Side-chain replacements in a nanobody designed against a Streptomyces acyl carrier protein

A small, largely helical protein presents nonpolar side chains close beside charged ones, and a binder must cover the first without leaving the second buried and unpaired. This problem was posed here to a 125-residue nanobody (VHH), with an acyl carrier protein from Streptomyces, possibly a single domain, as the target. All structures and binding effects described below were computed, and none was measured.

Target sequence: MMHAFEERIAKVLSTDFEITPDAVDSDVTLALLKFDSLTLVELALVLEKEFGITVEEGELTDTMTIGDTAALVAAKGTAVR

Starting nanobody: QVQLQESGGGLVQPGGSLRLSCAASGLTFRIVETGWFRQAPGKEREFVAMIIPFGPYTDYADSVKGRFTISRDNGKNTVYLQMDSLKPEDTAVYYCAALIVERLGPGNYRLDDSWGQGTQVTVSS

Backbone model:
């Protein structure tokens, strides 16, 4: 079901982090994509700009999958936060 | 919970139009994506269209692009599927589905689905 958020995140990863679409799947962790503490901060900033949301420190971690990241972004756009 | 009720299905001639409605009730603030799926007899359920509530983001299956338009009302509790230029291949039960978010804790979210019962669309040849 999660089409729009994962697709847009995959585009961010391709455009801003040079990660090919082949490497992106809902179950892939950010650690597997080689995100470290510096690149997680960069990803958070790009997501904030792309989606108009606020990502608090510690909310985005390398143990999160692409699917988990999509859920975070989706939640930030609703009252559930 | 979130409950979904489809309406607007029926019988129409090829080239005709129908507008499906999906009315949401319950904890509707949890909805992060609403979409339409369809299932023809003997086939797997397939994606048709989706919309998200906090942006002009929509997507469509290739088979319906240019013919179907998904939209939502100002109150954000009803999502529509305008189906134009209908073909016999569009005959199916159409299901509304919502992607629901629940916060389990700080930075910990669960996504789940809510589905309507479906509405029959028949395009007679």
């Amino acid at each position: 079901m999660m089409h729009a958020f994962e697709e847009r995140i995959a585009k961010v990863l391709s455009t801003d982090f040079e990660i090919t679409p082949d490497a992106v799947d809902s179950d892939v962790t950010l650690a597997l994509l080689k995100f470290d503490s510096l690149t997680l901060v960069e990803l958070a900033l790009v997501l904030e700009k792309e989606f108009g949301i606020t990502v608090e420190e510690g909310e985005l971690t390398d143990t999160m999958t692409i699917g988990d990241t999509a859920a975070l972004v989706a939640a930030k756009g609703t009252a559930v936060r | 919970q979130v409950q979904l009720q489809e309406s607007g299905g029926g019988l129409v001639q090829p080239g005709g139009s129908l507008r499906l409605s999906c009315a949401a009730s319950g904890l509707t603030f949890r909805i992060v994506e609403t979409g339409w799926f369809r299932q023809a007899p003997g086939k797997e359920r397939e994606f048709v269209a989706m919309i998200i509530p906090f942006g002009p983001y929509t997507d469509y299956a290739d088979s319906v692009k240019g013919r179907f338009t998904i939209s939502r009302d100002n109150g954000k509790n009803t999502v529509y599927l305008q189906m134009d230029s209908l073909k016999p291949e569009d005959t199916a039960v159409y299901y509304c589905a919502a992607l629901i978010v629940e916060r389990l804790g700080p930075g910990n979210y669960r996504l789940d689905d809510s589905w309507g019962q479906g509405t029959q669309v028949t395009v007679s040849s």

Residues were numbered sequentially along each chain, without an antibody numbering scheme. Every replacement was made in the nanobody, and each mutant was built on and compared with the best design up to that point, the current lead. The starting design, which first held that role, had no reliably modelled position on the target.

In the mutant carrying V32→A in CDR1 and Y109→R in CDR3, predicted recognition of the target was poorer than in the current lead. One replacement shortened a nonpolar side chain and the other exchanged an aromatic ring for a positive charge. Neither design docked convincingly, so contacts could not explain the difference.

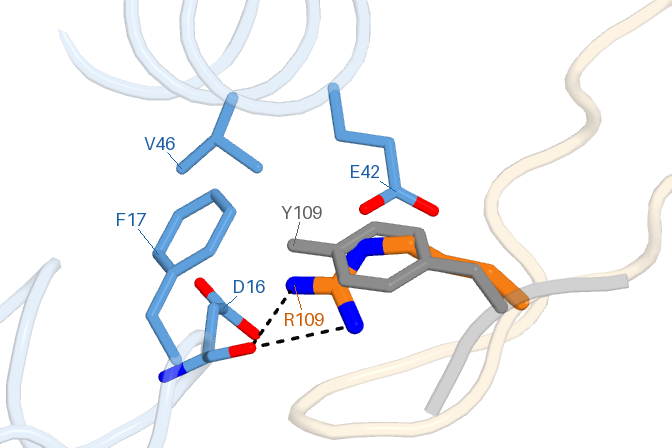
Y109→R near target D16, F17, E42 and V46, with the old binder laid onto the new pose; close-ups show old side chains in gray, new ones in orange and target residues in blue. Here and below, any dashes link polar atoms that lie close in one sampled model; the text counts only contacts that most of the models share.

The pair G55→D in CDR2 and R110→K in CDR3 was predicted to enhance affinity. A defined complex emerged, in which nanobody D55 formed a salt bridge with target R8 and nanobody K110 only grazed target A71. Pairing a carboxylate with the arginine plausibly helped to fix the orientation, although the two replacements were not separated. Both were carried forward.

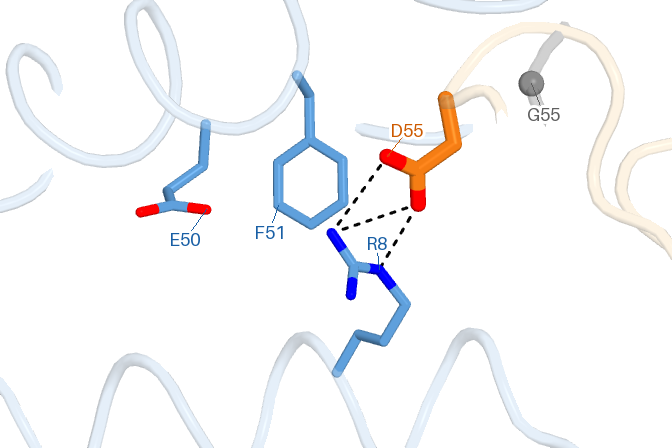
G55→D with target R8, E50 and F51.

With I52→T in CDR2, predicted binding moved sharply downward. The isoleucine had rested against target F5, whereas the threonine mutant had no dependable binding mode. Threonine keeps the branched shape but is smaller and carries a hydroxyl, which suggested that the phenyl ring needed a fully nonpolar neighbor.

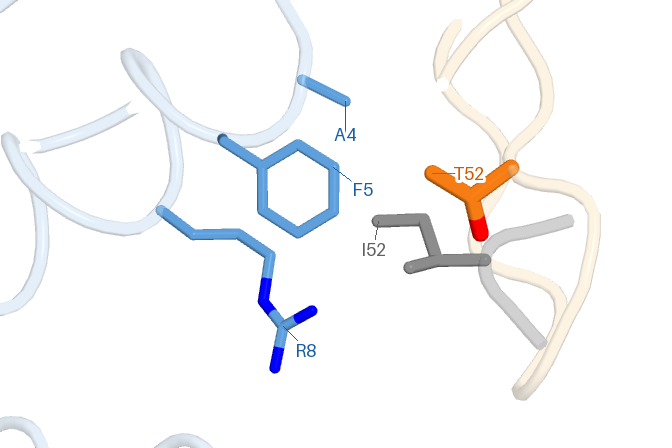
I52→T with target A4, F5 and R8.

If tested, Y109→R alone would be expected to fall far behind the current lead. The CDR3 tyrosine had lain across target A71, L72 and A75, and with arginine the model no longer settled on a complex. This nonpolar stretch of helix offers nothing to pair with a guanidinium group, so the new charge was a likely cause.

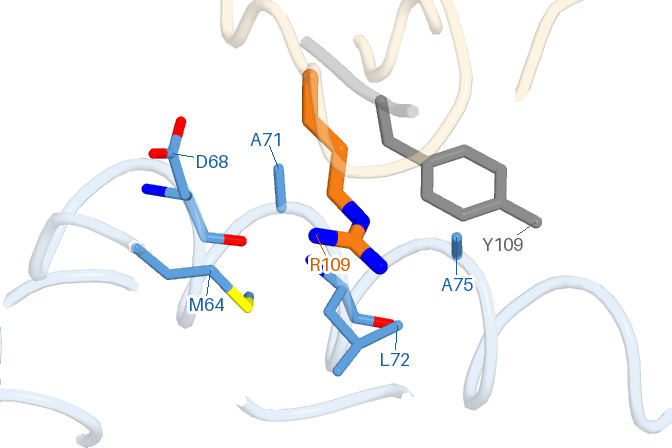
Y109→R, laid onto the earlier design's pose, with target M64, D68, A71, L72 and A75.

In the mutant combining T58→I in CDR2 with E102→R and D112→E in CDR3, modelled recognition improved over the current lead. None of these positions touched the target persistently, before or after. The charge reversal at 102 or a change in loop preferences may have mattered, but the contacts gave no explanation. All three replacements were retained.

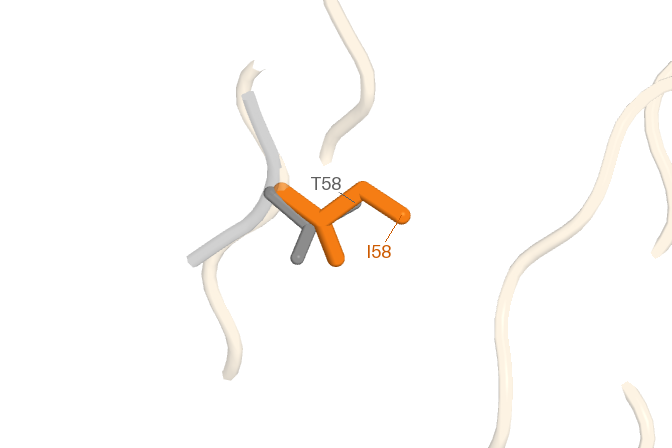
T58→I, with no target residue close enough to be drawn.

The combination of V32→N in CDR1 with L99→I and D113→L in CDR3 was predicted to reduce affinity greatly. Nanobody V32 had packed against target F5 and A74, while nanobody L99 and D113 had brushed target F5 and M1, respectively. The mutant could not be placed with confidence. A polar amide would suit the valine's nonpolar surroundings poorly, though the other replacements may have shared in the loss.

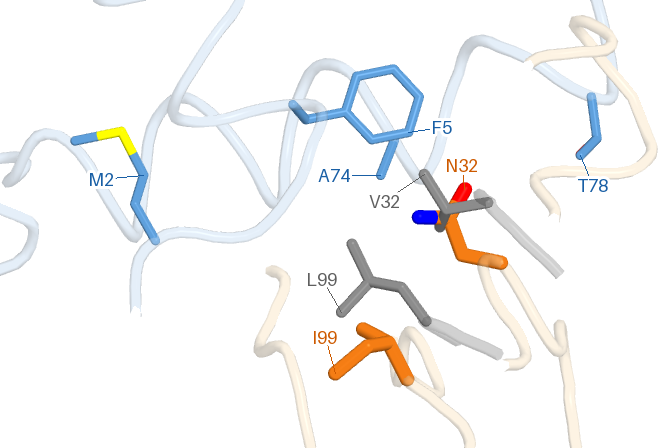
V32→N and L99→I with target M2, F5, A74 and T78.

For F54→I, D55→G and I58→T, all in CDR2, the computed direction of binding was downward. Nanobody F54 had reached target F5, F51, A74, G77 and T78. Isoleucine kept F51, G77 and T78 and made a backbone hydrogen bond to target R8, but lost F5 and A74. Glycine at 55 gave up the salt bridge to R8 and the packing on F51, and position 58 remained out of steady contact. Lost aromatic packing and lost charge pairing were both plausible causes.

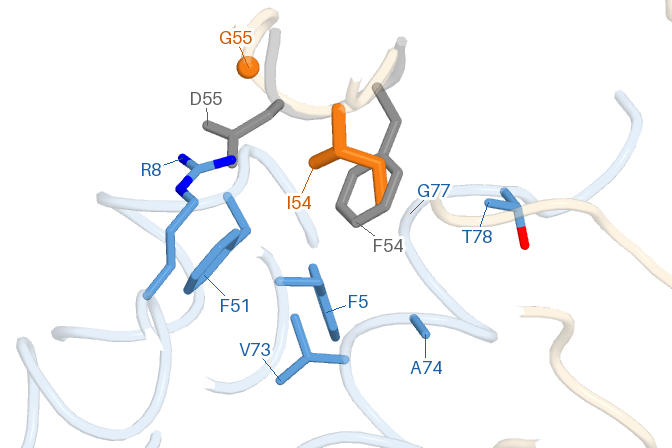
F54→I and D55→G with target F5, R8, F51, A74, G77 and T78.

On its own, F54→L would be expected to come out behind the current lead. Leucine still met target F5, F51 and G77, but no longer A74 or T78. Because nothing else was replaced, this mutant indicated that nonpolar character was not sufficient at 54. The broad, flat ring apparently filled the space between the target helices better.

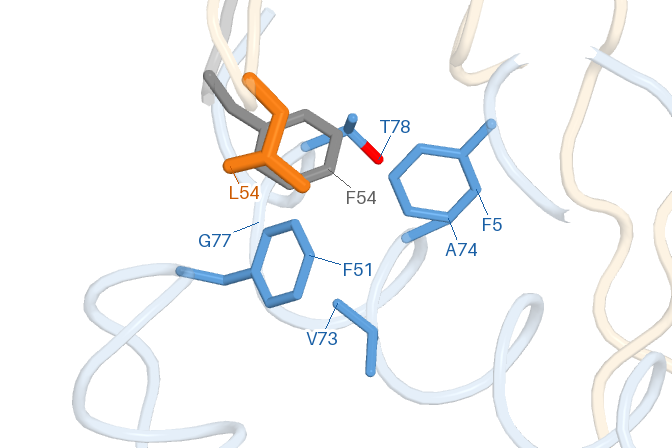
F54→L with target F5, F51, V73, A74, G77 and T78.

In the mutant with V32→N, L99→F and V101→Y, predicted recognition was much poorer than in the current lead, and no credible complex remained. Nanobody V101 in CDR3 had sat on target A74 and A75, V32 on target F5 and A74, and L99 at the fringe of F5. Two added rings may have crowded this close approach to the helices. However, the asparagine at 32 was present again, so the cause could not be assigned.

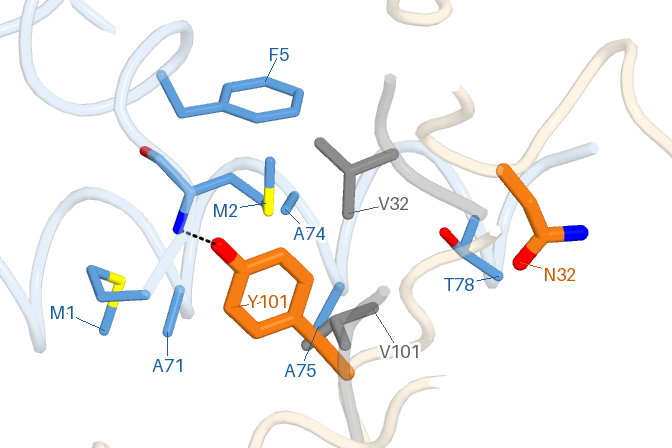
V101→Y and V32→N with target F5, A71, A74, A75 and T78 among the residues drawn.

The single replacement L111→R in CDR3 was predicted to be strongly affinity-reducing. Leucine had packed against target E6, A70 and A71, and the arginine mutant lacked a well-defined orientation. Although a nearby glutamate might seem to invite a positive charge, the result suggested that compact nonpolar packing on the alanines was worth more than any possible ion pair.

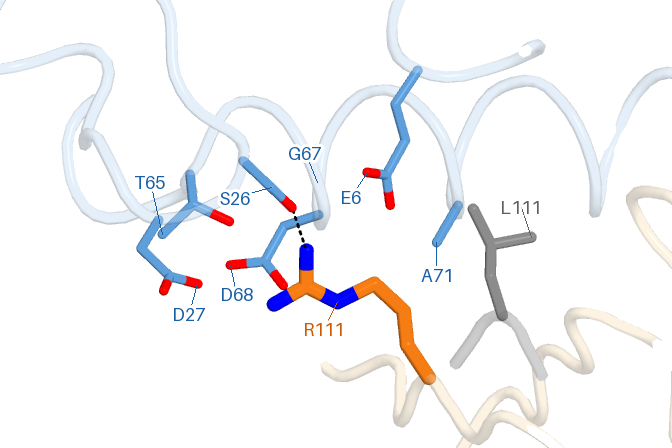
L111→R with target E6, D27, G67, D68 and A71 among the residues drawn.

With I52→G, F54→L and Y57→F together, computed binding shifted steeply downward and the docking became uncertain. Glycine removed the side chain that met target F5, leucine replaced the ring between target F5 and F51, and phenylalanine took the hydroxyl from a tyrosine that had lain against target R8. Since F54→L alone had preserved the complex, a gap at 52 was a reasonable suspect, consistent with the threonine mutant. The effect of Y57→F remained unknown.

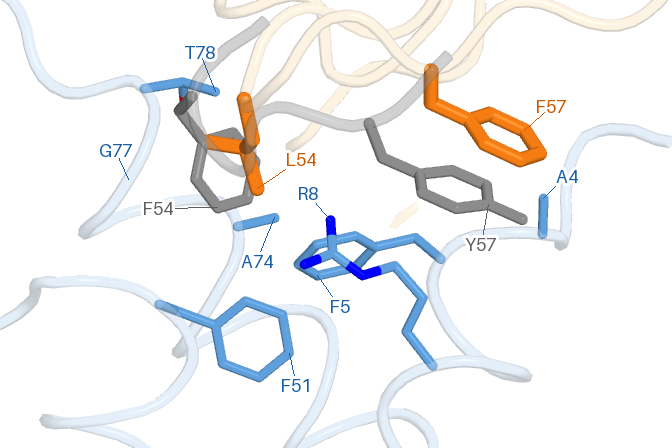
F54→L and Y57→F with target A4, F5, R8, F51, A74, G77 and T78.

If tested, the CDR3 pair L104→V and N108→V should come out ahead of the current lead, according to the prediction. Neither position had a lasting target contact in either design. Branched valines could have restricted the loop that presents nanobody V101, Y109 and L111, but this was conjecture. Both valines were carried forward.

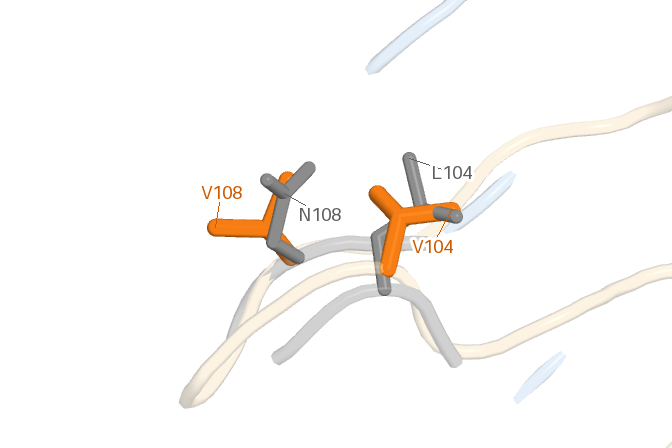
L104→V and N108→V, with no target residue close enough to be drawn.

In the mutant carrying M50→F in CDR2 with V101→M and L111→D in CDR3, modelled recognition fell far below that of the current lead. The original side chains had covered target A4 (from 50), A74 and A75 (from 101), and E6, A70 and A71 (from 111). No reliable arrangement survived. Aspartate would bring a negative charge beside target E6 and the alanines, although the larger residues at 50 and 101 might also have interfered.

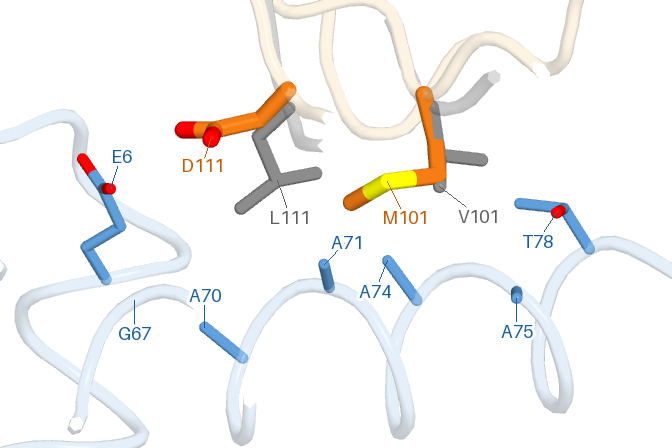
L111→D and V101→M, laid onto the earlier design's pose, with target E6, G67, A70, A71, A74, A75 and T78.

The conservative set R30→K, F54→Y and Y109→F was predicted to lower affinity greatly. Nanobody R30 in CDR1 had hydrogen-bonded to the backbone of target T78 and packed on T78 and A79, whereas lysine scarcely reached T78. Tyrosine at 54 held target F51 but lost F5, G77 and T78. Phenylalanine at 109 preserved the packing on target A71, L72 and A75. Elsewhere, nanobody V101 gained target A71, while nanobody D55 and Y57 lost their packing on target F51 and R8, respectively. A hydroxyl at 54 may have displaced CDR2, but it was not examined alone.

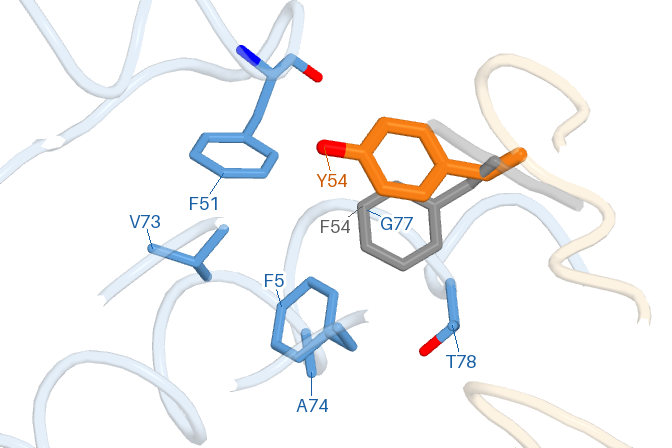
F54→Y with target F5, F51, V73, A74, G77 and T78.

For R30→G with Y109→G, predicted binding went downward. The hydrogen bond and packing at target T78 and A79 shrank to a faint touch on T78, and position 109 kept only a marginal contact with target A71. Both large side chains therefore appeared useful, at least jointly. The complex nevertheless persisted without a ring at 109, which suggested that the earlier arginine had done harm beyond removing the tyrosine.

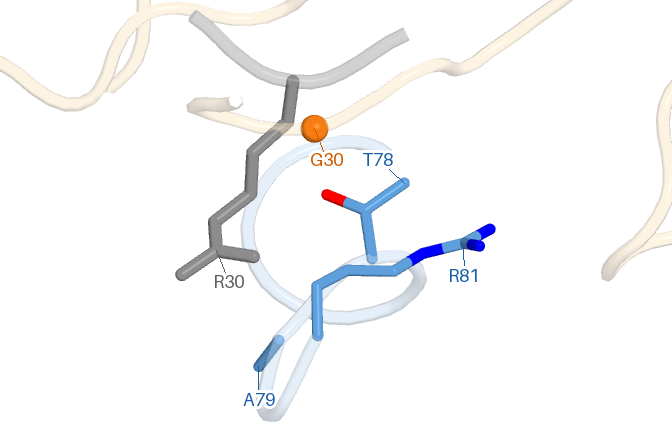
R30→G with target T78, A79 and R81.

Taken alone, L99→F would be expected to trail the current lead. By this stage the leucine packed on target H3 and F5, and phenylalanine met target E6 instead. Nanobody L111 also lost its packing on E6, and nanobody D55 its packing on target F51. The larger ring seemed not to fit the leucine's place and to disturb the surrounding interface.

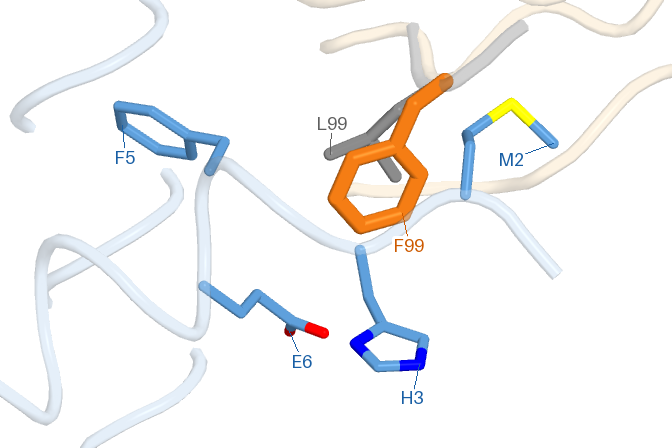
L99→F with target M2, H3, F5 and E6.

In the P56→G mutant, predicted recognition was better than in the current lead. Neither residue at this CDR2 position engaged the target steadily, and the neighboring F54 and D55 actually lost packing on target T78 and F51, respectively. The contacts thus did not account for the gain, although releasing the proline's backbone constraint may have relaxed the turn. The glycine was retained.

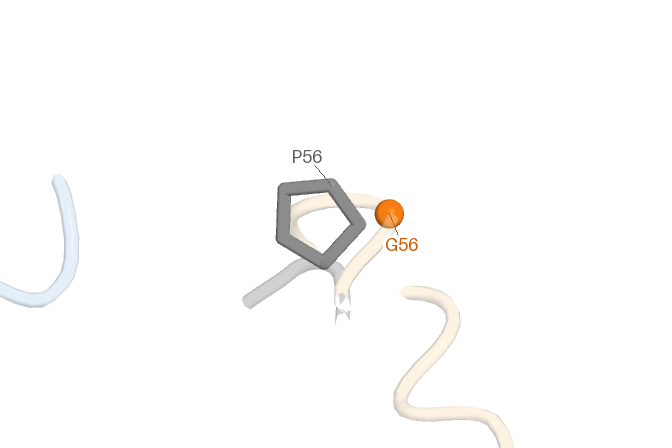
P56→G, with no target residue close enough to be drawn.

The pair E33→M in CDR1 and L111→A in CDR3 was predicted to weaken affinity severely, leaving no trustworthy complex. Nanobody E33 had packed on target H3 and A4 and hydrogen-bonded to H3 and to the backbone of A4 and F5. A carboxylate suits the exposed backbone amides at the start of a helix, a role methionine cannot fill. Alanine also shortened the side chain that had covered target F5, A70 and A71, so either loss could have been decisive.

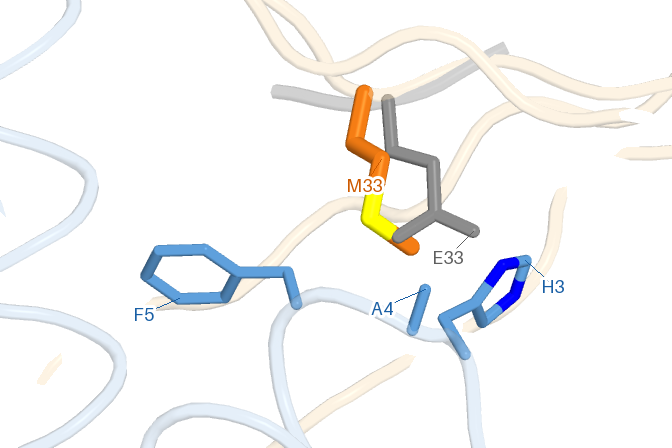
E33→M, laid onto the earlier design's pose, with target H3, A4 and F5.

The best design overall was the P56→G mutant, which carried G55→D, P56→G, T58→I, E102→R, L104→V, N108→V, R110→K and D112→E relative to the start. Its predicted binding was far better than that of the starting nanobody, and its interface was modelled with confidence.

Final nanobody: QVQLQESGGGLVQPGGSLRLSCAASGLTFRIVETGWFRQAPGKEREFVAMIIPFDGYIDYADSVKGRFTISRDNGKNTVYLQMDSLKPEDTAVYYCAALIVRRVGPGVYKLEDSWGQGTQVTVSS

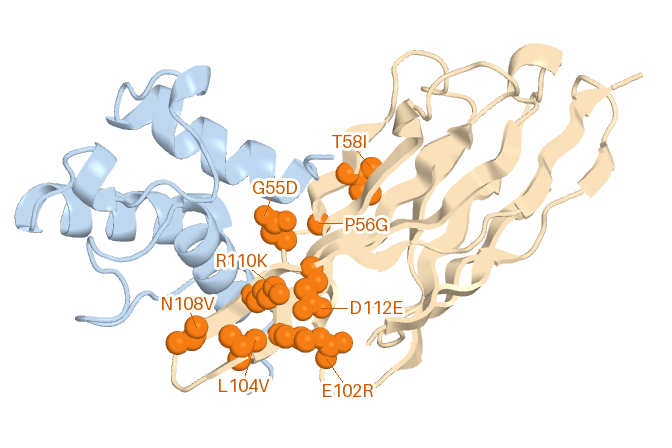
The whole final complex, with the target in pale blue, the nanobody in pale orange and side chains that differ from the start as orange spheres.

Taken together, the predictions favored a nonpolar enclosure around target F5, formed by nanobody V32, I52, F54, L99 and L111. Single replacements supported isoleucine over threonine at 52, phenylalanine over leucine at 54, leucine over phenylalanine at 99, and leucine over arginine at 111. The target helix from A70 to A75 was covered by nonpolar or aromatic side chains at nanobody 101, 109 and 111. Nanobody M50 met target A4, and framework F37 and W115 met target M1.

Polar groups in the favored design had specific partners. Nanobody D55 paired with target R8, against which Y57 also packed, and E33 bonded to the start of the target's first helix. Nanobody D113 bonded to target H3, and R30 to the backbone of target A75 while lying on T78 and A79. Evidence for these roles came only from contacts and combined replacements. The predictions argued against charge at 109 or 111, smaller or polar residues at 52, extra bulk at 99 and, less certainly, asparagine at 32 or tyrosine at 54. They favored keeping this core intact and varying loop positions outside the interface, where most of the retained replacements lay.